Changing a minibinder against the acetolactate synthase small subunit

The target is the acetolactate synthase small subunit from Eubacteriales.

Target sequence: MKHVLSALVNNTPGVTSRVSSLFRRRGYNIDSFIGSSTEDERFSRLTIVVRGDDIVIAQVISQLQKLEDIISIEDIQQESMISKVLLFMKVKADVDDRVGIIVVANACNARVIEMSKDYLILEALDSEDRITEMIEIFKPYGIIELVKTGVVAMKR

Starting binder sequence: NEFKGVVKIKGKKKDKIKKFKQLVKALKKMAKEVKEEQDGNKLITTFKIDNGELTLVADLEDDN

The two are predicted to dock like this:
Amino acid sequence: MKHVLSALVNNTPGVTSRVSSLFRRRGYNIDSFIGSSTEDERFSRLTIVVRGDDIVIAQVISQLQKLEDIISIEDIQQESMISKVLLFMKVKADVDDRVGIIVVANACNARVIEMSKDYLILEALDSEDRITEMIEIFKPYGIIELVKTGVVAMKR
Amino acid sequence: NEFKGVVKIKGKKKDKIKKFKQLVKALKKMAKEVKEEQDGNKLITTFKIDNGELTLVADLEDDN
Repeated sequence: MKHVLSALVNNTPGVTSRVSSLFRRRGYNIDSFIGSSTEDERFSRLTIVVRGDDIVIAQVISQLQKLEDIISIEDIQQESMISKVLLFMKVKADVDDRVGIIVVANACNARVIEMSKDYLILEALDSEDRITEMIEIFKPYGIIELVKTGVVAMKR
Repeated sequence: NEFKGVVKIKGKKKDKIKKFKQLVKALKKMAKEVKEEQDGNKLITTFKIDNGELTLVADLEDDN
């Protein structure tokens, strides 16, 4: 079961390392880990997607709260969460496939951001689940490479 | 307005059928409704998704 943890932390050197070391020491499963500045330059926000049951997640939160650099931490509930992942995906696109790929991309709310003789690059911004499904849709054409972000999340 | 698009899968018969089946399998996970049909020598599957409607078509004969 996946949980999205949102932690407000001091924007000081080493904070990310101390947080990640806690996960490593305890063997917690991290699906994504991102950090970025906030509207207040004193603070950064870490968004961490963790797999575990309720007991594991409670332990993760308890341990993180003990770190001096953690100002606050929240397990964002799915029903109150806004979240997105950005995907860039390079798809093999010969002459027979190009139009089909464009049509499928439009149906899936993906944008064609580059057209080349041999490939198309698609951009998608959607929930993590939709991004995963979209990757599967384009596998039959041939995925040359893809790059995606971790989860960006906010409580409503 | 609602999106409506048609994808005609091209290639040799064996390759078309394989790609058609692979695409149908993947798109079913995203779709709210799926309608599978065959019209003579054409395999047709229509998907209803959030942005509208997508139709996949594979002619069971080789393309030239």

Every structure and outcome here is a computer prediction, not a laboratory measurement.

The first mutant combines F3V, Q22W and L23I. The binder's Phe3, on strand 1, rests on target Val103, Asn106 and Ala107. On its first helix, Gln22 and Leu23 meet target Pro140, and Leu23 also meets target Tyr141. Predicted binding falls sharply from that of the reference, the best design so far, which for now is the starting binder. The mutant cannot be placed reliably on the target. A smaller side chain at position 3 or altered helix packing could be responsible.

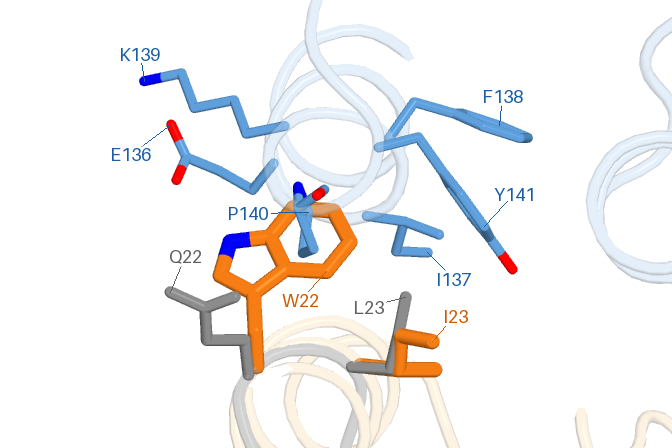
Q22W and L23I are overlaid on the reference pose near target Pro140 and Tyr141, with old side chains gray, new ones orange and target residues blue. In every panel, a dashed line is a polar contact in that particular model; some don't hold up in repeat predictions, and the text doesn't count them.

The next mutant carries D50G, N51Y and L54F. In a binder loop, Asp50 forms a salt bridge with target Arg130, and Asn51 grazes target Asn106, Ala107 and Asn109. Leu54, on binder strand 4, lies against target Ala107. This variant is predicted to be a far worse binder than the reference, and its position on the target is uncertain. Removing the charge pair and crowding Ala107 with a ring are both possible causes.

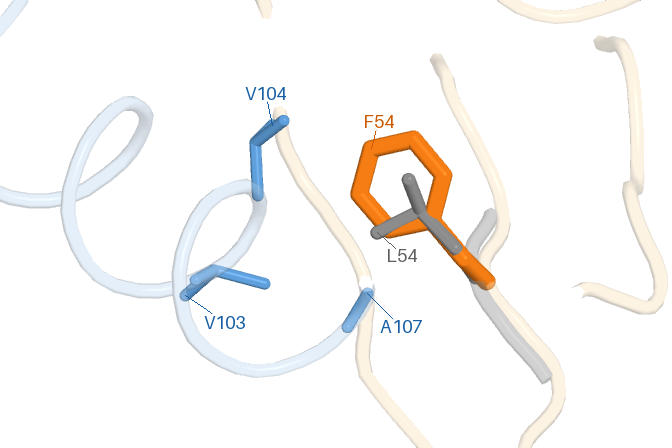
L54F is shown with target Val103, Val104 and Ala107.

I49T alone changes a binder loop residue that leans on target Ala107. Versus the reference, it is predicted to bind about equally well, so it is not kept. Thr49 makes a hydrogen bond to the backbone of target Ala107, which may roughly repay the hydrophobic contact given up with isoleucine.

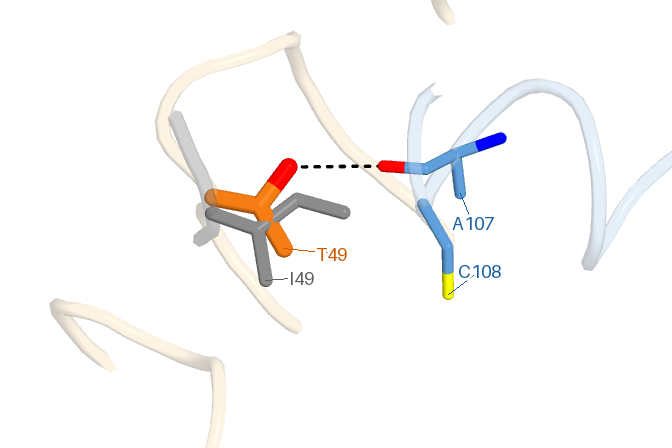
I49T is shown with target Ala107 and Cys108.

I49T now comes with N51Q and V57K. Binder Ile49 touches target Ala107, Asn51 only skims the surface nearby, and Val57, on strand 4, has no lasting target contact. Predicted binding goes up, and this mutant becomes the reference. Thr49 repeats its hydrogen bond, Gln51 settles against target Ala107 and Asn109, and Lys57 stays out of steady contact. Elsewhere, binder Met30 loses touch with target Met134. Glutamine's longer reach may help, although this mutant alone cannot separate the changes.

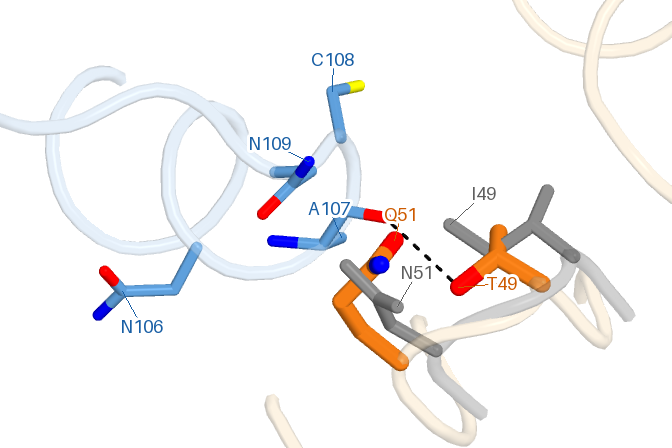
N51Q and I49T are shown with target Asn106, Ala107, Cys108 and Asn109.

F3L, L27F and L54F exchange hydrophobic side chains. Binder Phe3 and Leu54 share target Ala107, while Leu27, on the first helix, touches target Ile137. The variant is modelled as a much worse binder than the reference, with no dependable bound arrangement. Staying hydrophobic seems insufficient, perhaps because moving the rings disturbs the fit to the target or the binder's own core.

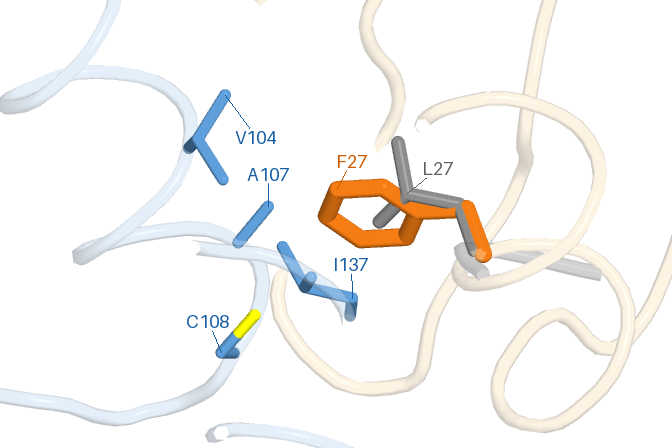
L27F is shown with target Val104, Ala107, Cys108 and Ile137.

K19R, L23I and K29R all lie on the binder's first helix. Lys19 pairs with the charge of target Asp97, Leu23 covers target Pro140 and Tyr141, and Lys29 lies along target Glu133. Versus the reference, the mutant is expected to bind far worse, and its contacts are unresolved. These changes preserve charge and hydrophobicity but alter shape. Isoleucine, for example, branches closer to the backbone than leucine and may suit this helix less well.

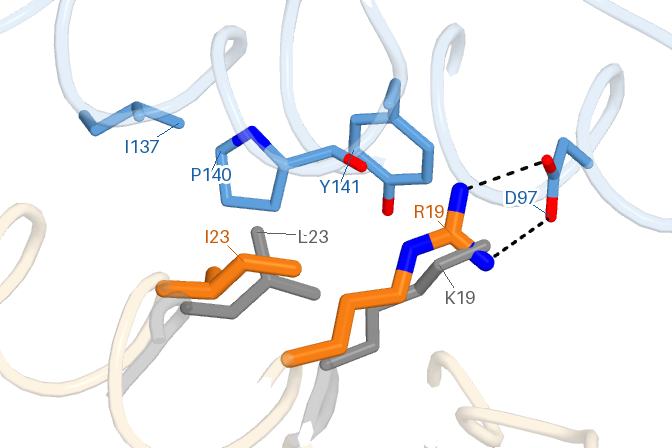
L23I and K19R are shown with target Asp97, Ile137, Pro140 and Tyr141.

Q51N restores the original loop residue where binder Gln51 touches target Ala107 and Asn109. Computed binding goes down, so glutamine stays. Asn51 makes a hydrogen bond to the backbone of target Asn106 and still meets Asn109, but leaves Ala107, while binder Leu23 picks up target Ile137. This single change shows that glutamine is favored over asparagine here, possibly because covering Ala107 is worth more than the new hydrogen bond.

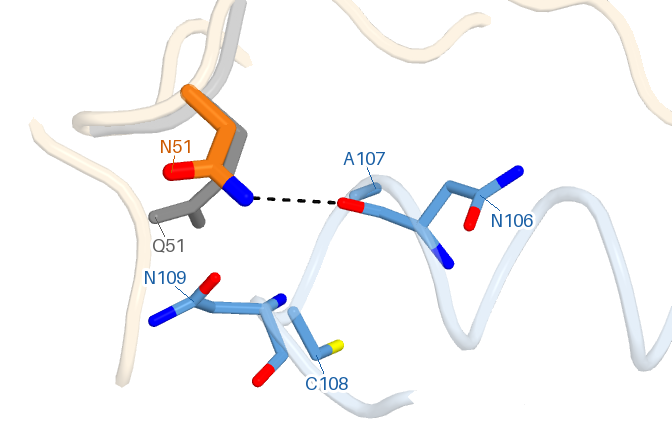
Q51N is shown with target Asn106, Ala107 and Asn109.

F3D, V7I and E53Y alter the binder's strands. Phe3 covers target Val103, Asn106 and Ala107, Val7 meets target Gly100 and Val103, and Glu53 has no regular partner on the target. The variant is predicted to be a far poorer binder than the reference, and no trustworthy complex emerges. Aspartate is a plausible culprit, since burying a charge against nonpolar side chains is costly, but its effect is not isolated.

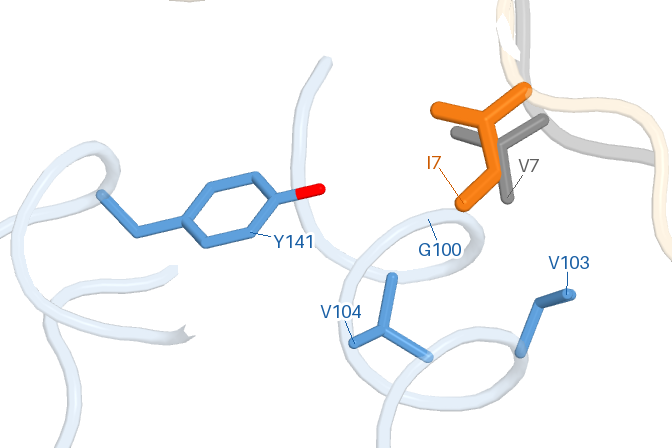
V7I is shown with target Gly100, Val103, Val104 and Tyr141.

K19R, A26P and M30L return to the binder's first helix. Lys19 forms the salt bridge with target Asp97, and Ala26 sits against target Glu136 and Ile137. Met30 contacts target Cys108, Arg130, Glu133 and Ile137, with a backbone hydrogen bond to Arg130. Compared with the reference, the mutant is computed to bind much worse and finds no clear placement. Proline lacks the backbone hydrogen that a helix relies on, so it may distort this face, though the other changes could contribute.

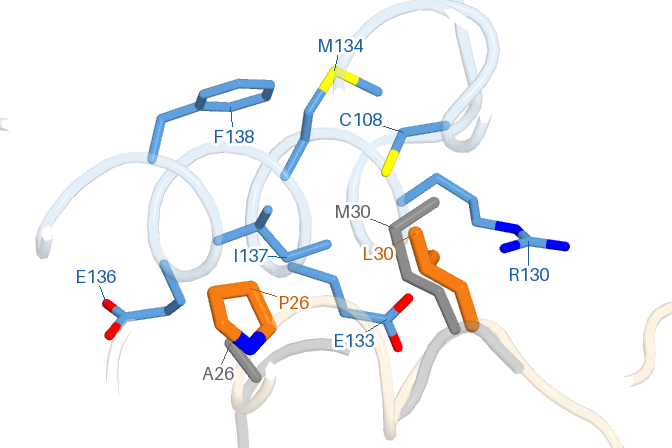
M30L and A26P are overlaid on the reference pose near target Cys108, Arg130, Glu136 and Ile137.

Q22F, K29A and L54T replace binder residues that touch target Pro140, Glu133 and Ala107, respectively. Predicted binding drops steeply, leaving no reliable contacts to inspect. Threonine may supply too little hydrophobic surface at position 54, but the helix changes could matter as much.

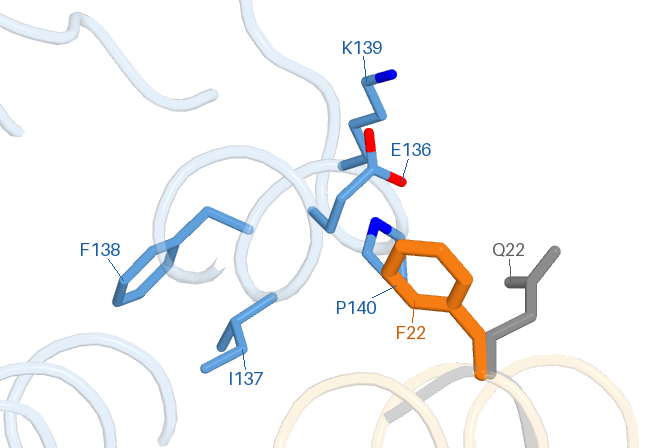
Q22F is overlaid on the reference pose near target Glu136, Lys139 and Pro140.

L23S puts a small polar side chain where binder Leu23 meets target Pro140 and Tyr141. This variant is expected to be a far worse binder than the reference, and its bound position is unclear. Here the loss belongs to a single change. Serine probably cannot replace leucine's nonpolar contact with the proline and tyrosine rings, and it may also weaken the helix.

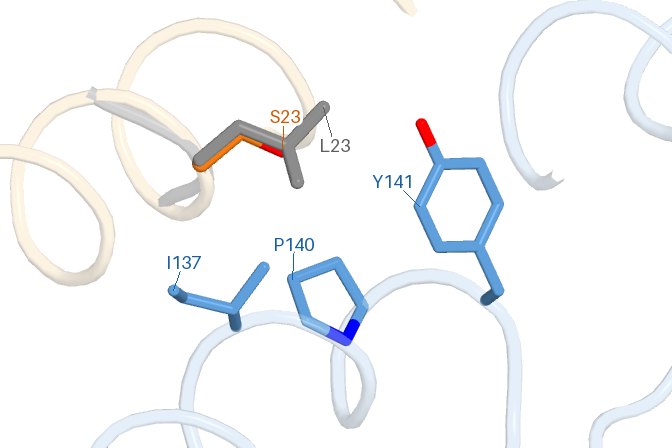
L23S is shown with target Ile137, Pro140 and Tyr141.

K29M, Q51N and L54G come next. Binder Lys29 touches target Glu133, Gln51 touches target Ala107 and Asn109, and Leu54 also reaches Ala107. Versus the reference, the mutant is predicted to bind far worse, without a well-defined complex. Q51N is already unfavorable alone, and glycine may add to the cost by removing a side chain and loosening the strand.

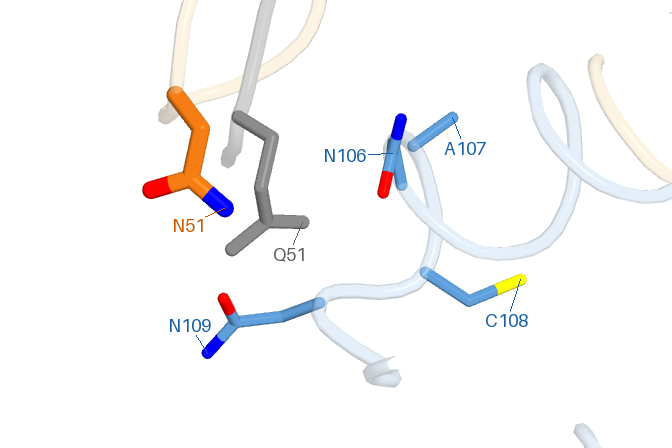
Q51N is shown beside target Asn106, Ala107, Cys108 and Asn109.

Q22S, A26V and M30F reshape the binder's helical face. Gln22 meets target Pro140, Ala26 meets target Glu136 and Ile137, and Met30 lies among target Cys108, Arg130, Glu133 and Ile137. Modelled binding falls far below that of the reference, and the new contacts cannot be trusted. Valine might crowd the space that alanine fills, but these changes cannot be judged separately from this result.

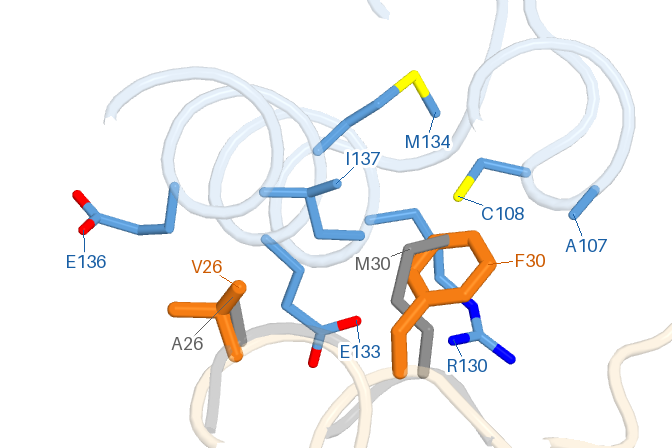
M30F and A26V are shown with target Cys108, Arg130, Met134, Glu136 and Ile137.

F3N, A26P and Q51K span a binder strand, helix and loop. Phe3 rests on target Val103, Asn106 and Ala107, Ala26 on target Glu136 and Ile137, and Gln51 on target Ala107 and Asn109. The variant is computed to be a much weaker binder than the reference, with no convincing placement. Losing the aromatic ring and putting proline in a helix are both reasonable suspects.

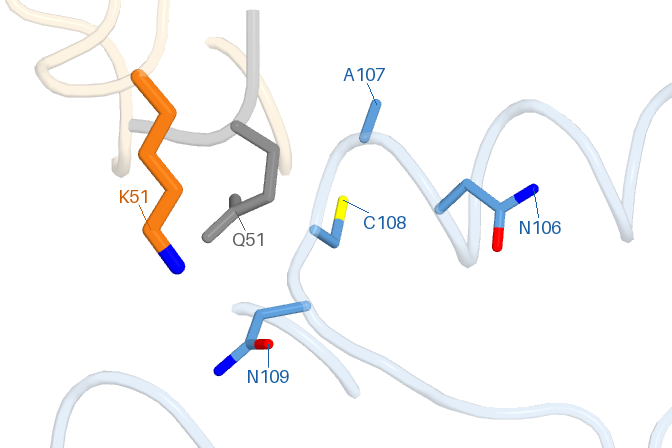
Q51K is overlaid on the reference pose near target Asn106, Ala107 and Asn109.

M30F is now made alone, where binder Met30 contacts target Cys108, Arg130, Glu133 and Ile137. Versus the reference, it is predicted to bind better, and it becomes the new reference. Phe30 keeps target Cys108, Arg130 and Ile137 and the backbone hydrogen bond, and trades Glu133 for Met134. Binder Lys29 also leaves target Glu133, and binder Asp50 loses its salt bridge. The ring probably fills this largely hydrophobic patch well enough to outweigh those losses. The earlier drop with M30F therefore points to Q22S, A26V or the combination.

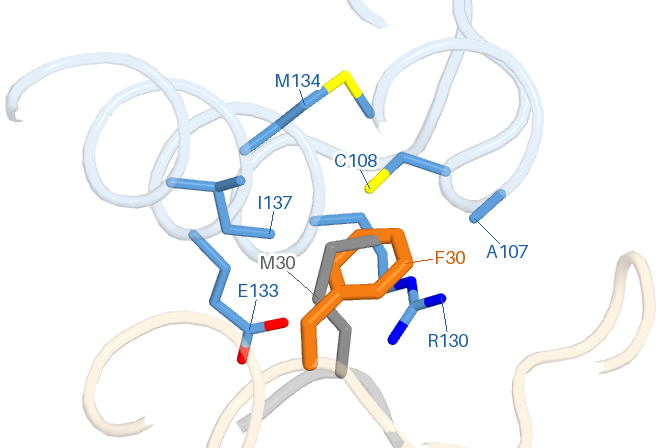
M30F is shown with target Cys108, Arg130, Glu133, Met134 and Ile137.

T45A, Q51V and L60K follow. Binder Gln51 touches target Ala107 and Asn109, whereas Thr45 on strand 3 and Leu60 in a loop make no consistent target contact. Predicted binding goes up, and all three changes are kept. Val51 has the same partners as glutamine, and Ala45 and Lys60 gain none. Elsewhere, binder Lys10 meets target Asp96, Phe30 adds target Glu133, and Asp50 regains its salt bridge with target Arg130. Valine may seat the loop more snugly, or the other changes may act through the fold; the contacts do not settle which.

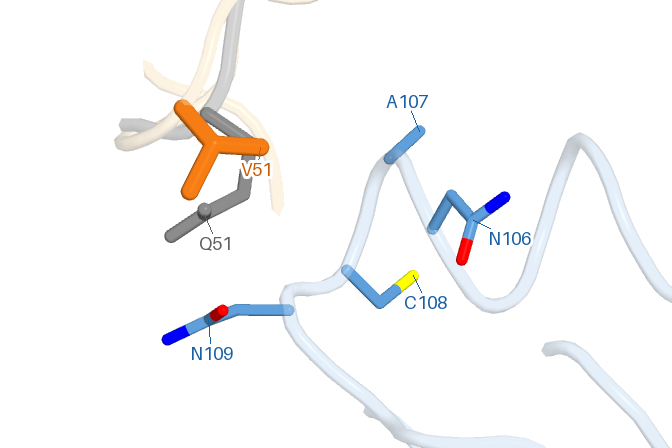
Q51V is shown with target Asn106, Ala107, Cys108 and Asn109.

That mutant is the best design overall and is predicted to bind far better than the start, with a confidently modelled interface. It carries M30F, T45A, I49T, N51V, V57K and L60K.

Final binder sequence: NEFKGVVKIKGKKKDKIKKFKQLVKALKKFAKEVKEEQDGNKLIATFKTDVGELTLKADKEDDN

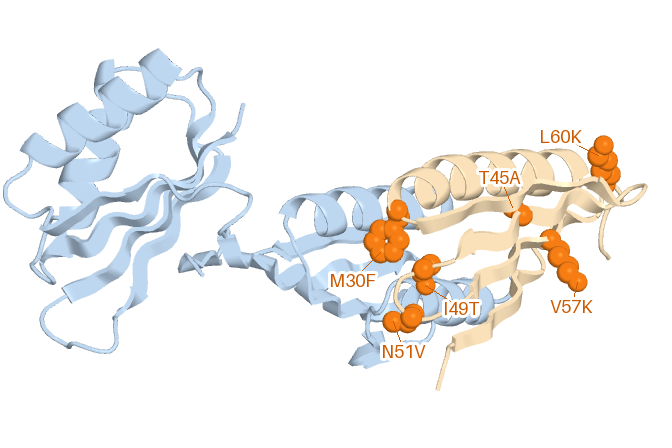
The final complex is shown with the target pale blue, the binder pale orange and side chains that differ from the start as orange spheres.

Against this target, the predictions favor a mostly hydrophobic face covering the target's helical surface around Val103, Ala107, Cys108, Met134, Ile137, Pro140 and Tyr141. The clearest evidence comes from single changes in the binder: leucine is strongly preferred to serine at 23, phenylalanine is preferred to methionine at 30, and glutamine to asparagine at 51. Valine at 51, which also covers target Ala107, appears in the best design, and position 49 accepts isoleucine or threonine.

The favored binder also keeps Phe3, Val7, Leu27 and Leu54 as nonpolar contacts, a small Ala26, and Gln22 beside target Pro140. Its Lys19 and Asp50 complement the charges of target Asp97 and Arg130. These binder positions are changed only in groups, all with large predicted losses, so their individual importance is less certain. The predictions argue against a small polar residue at 23 and, more tentatively, against proline in the helix, replacing the ring at 3, or resizing the side chain at 54.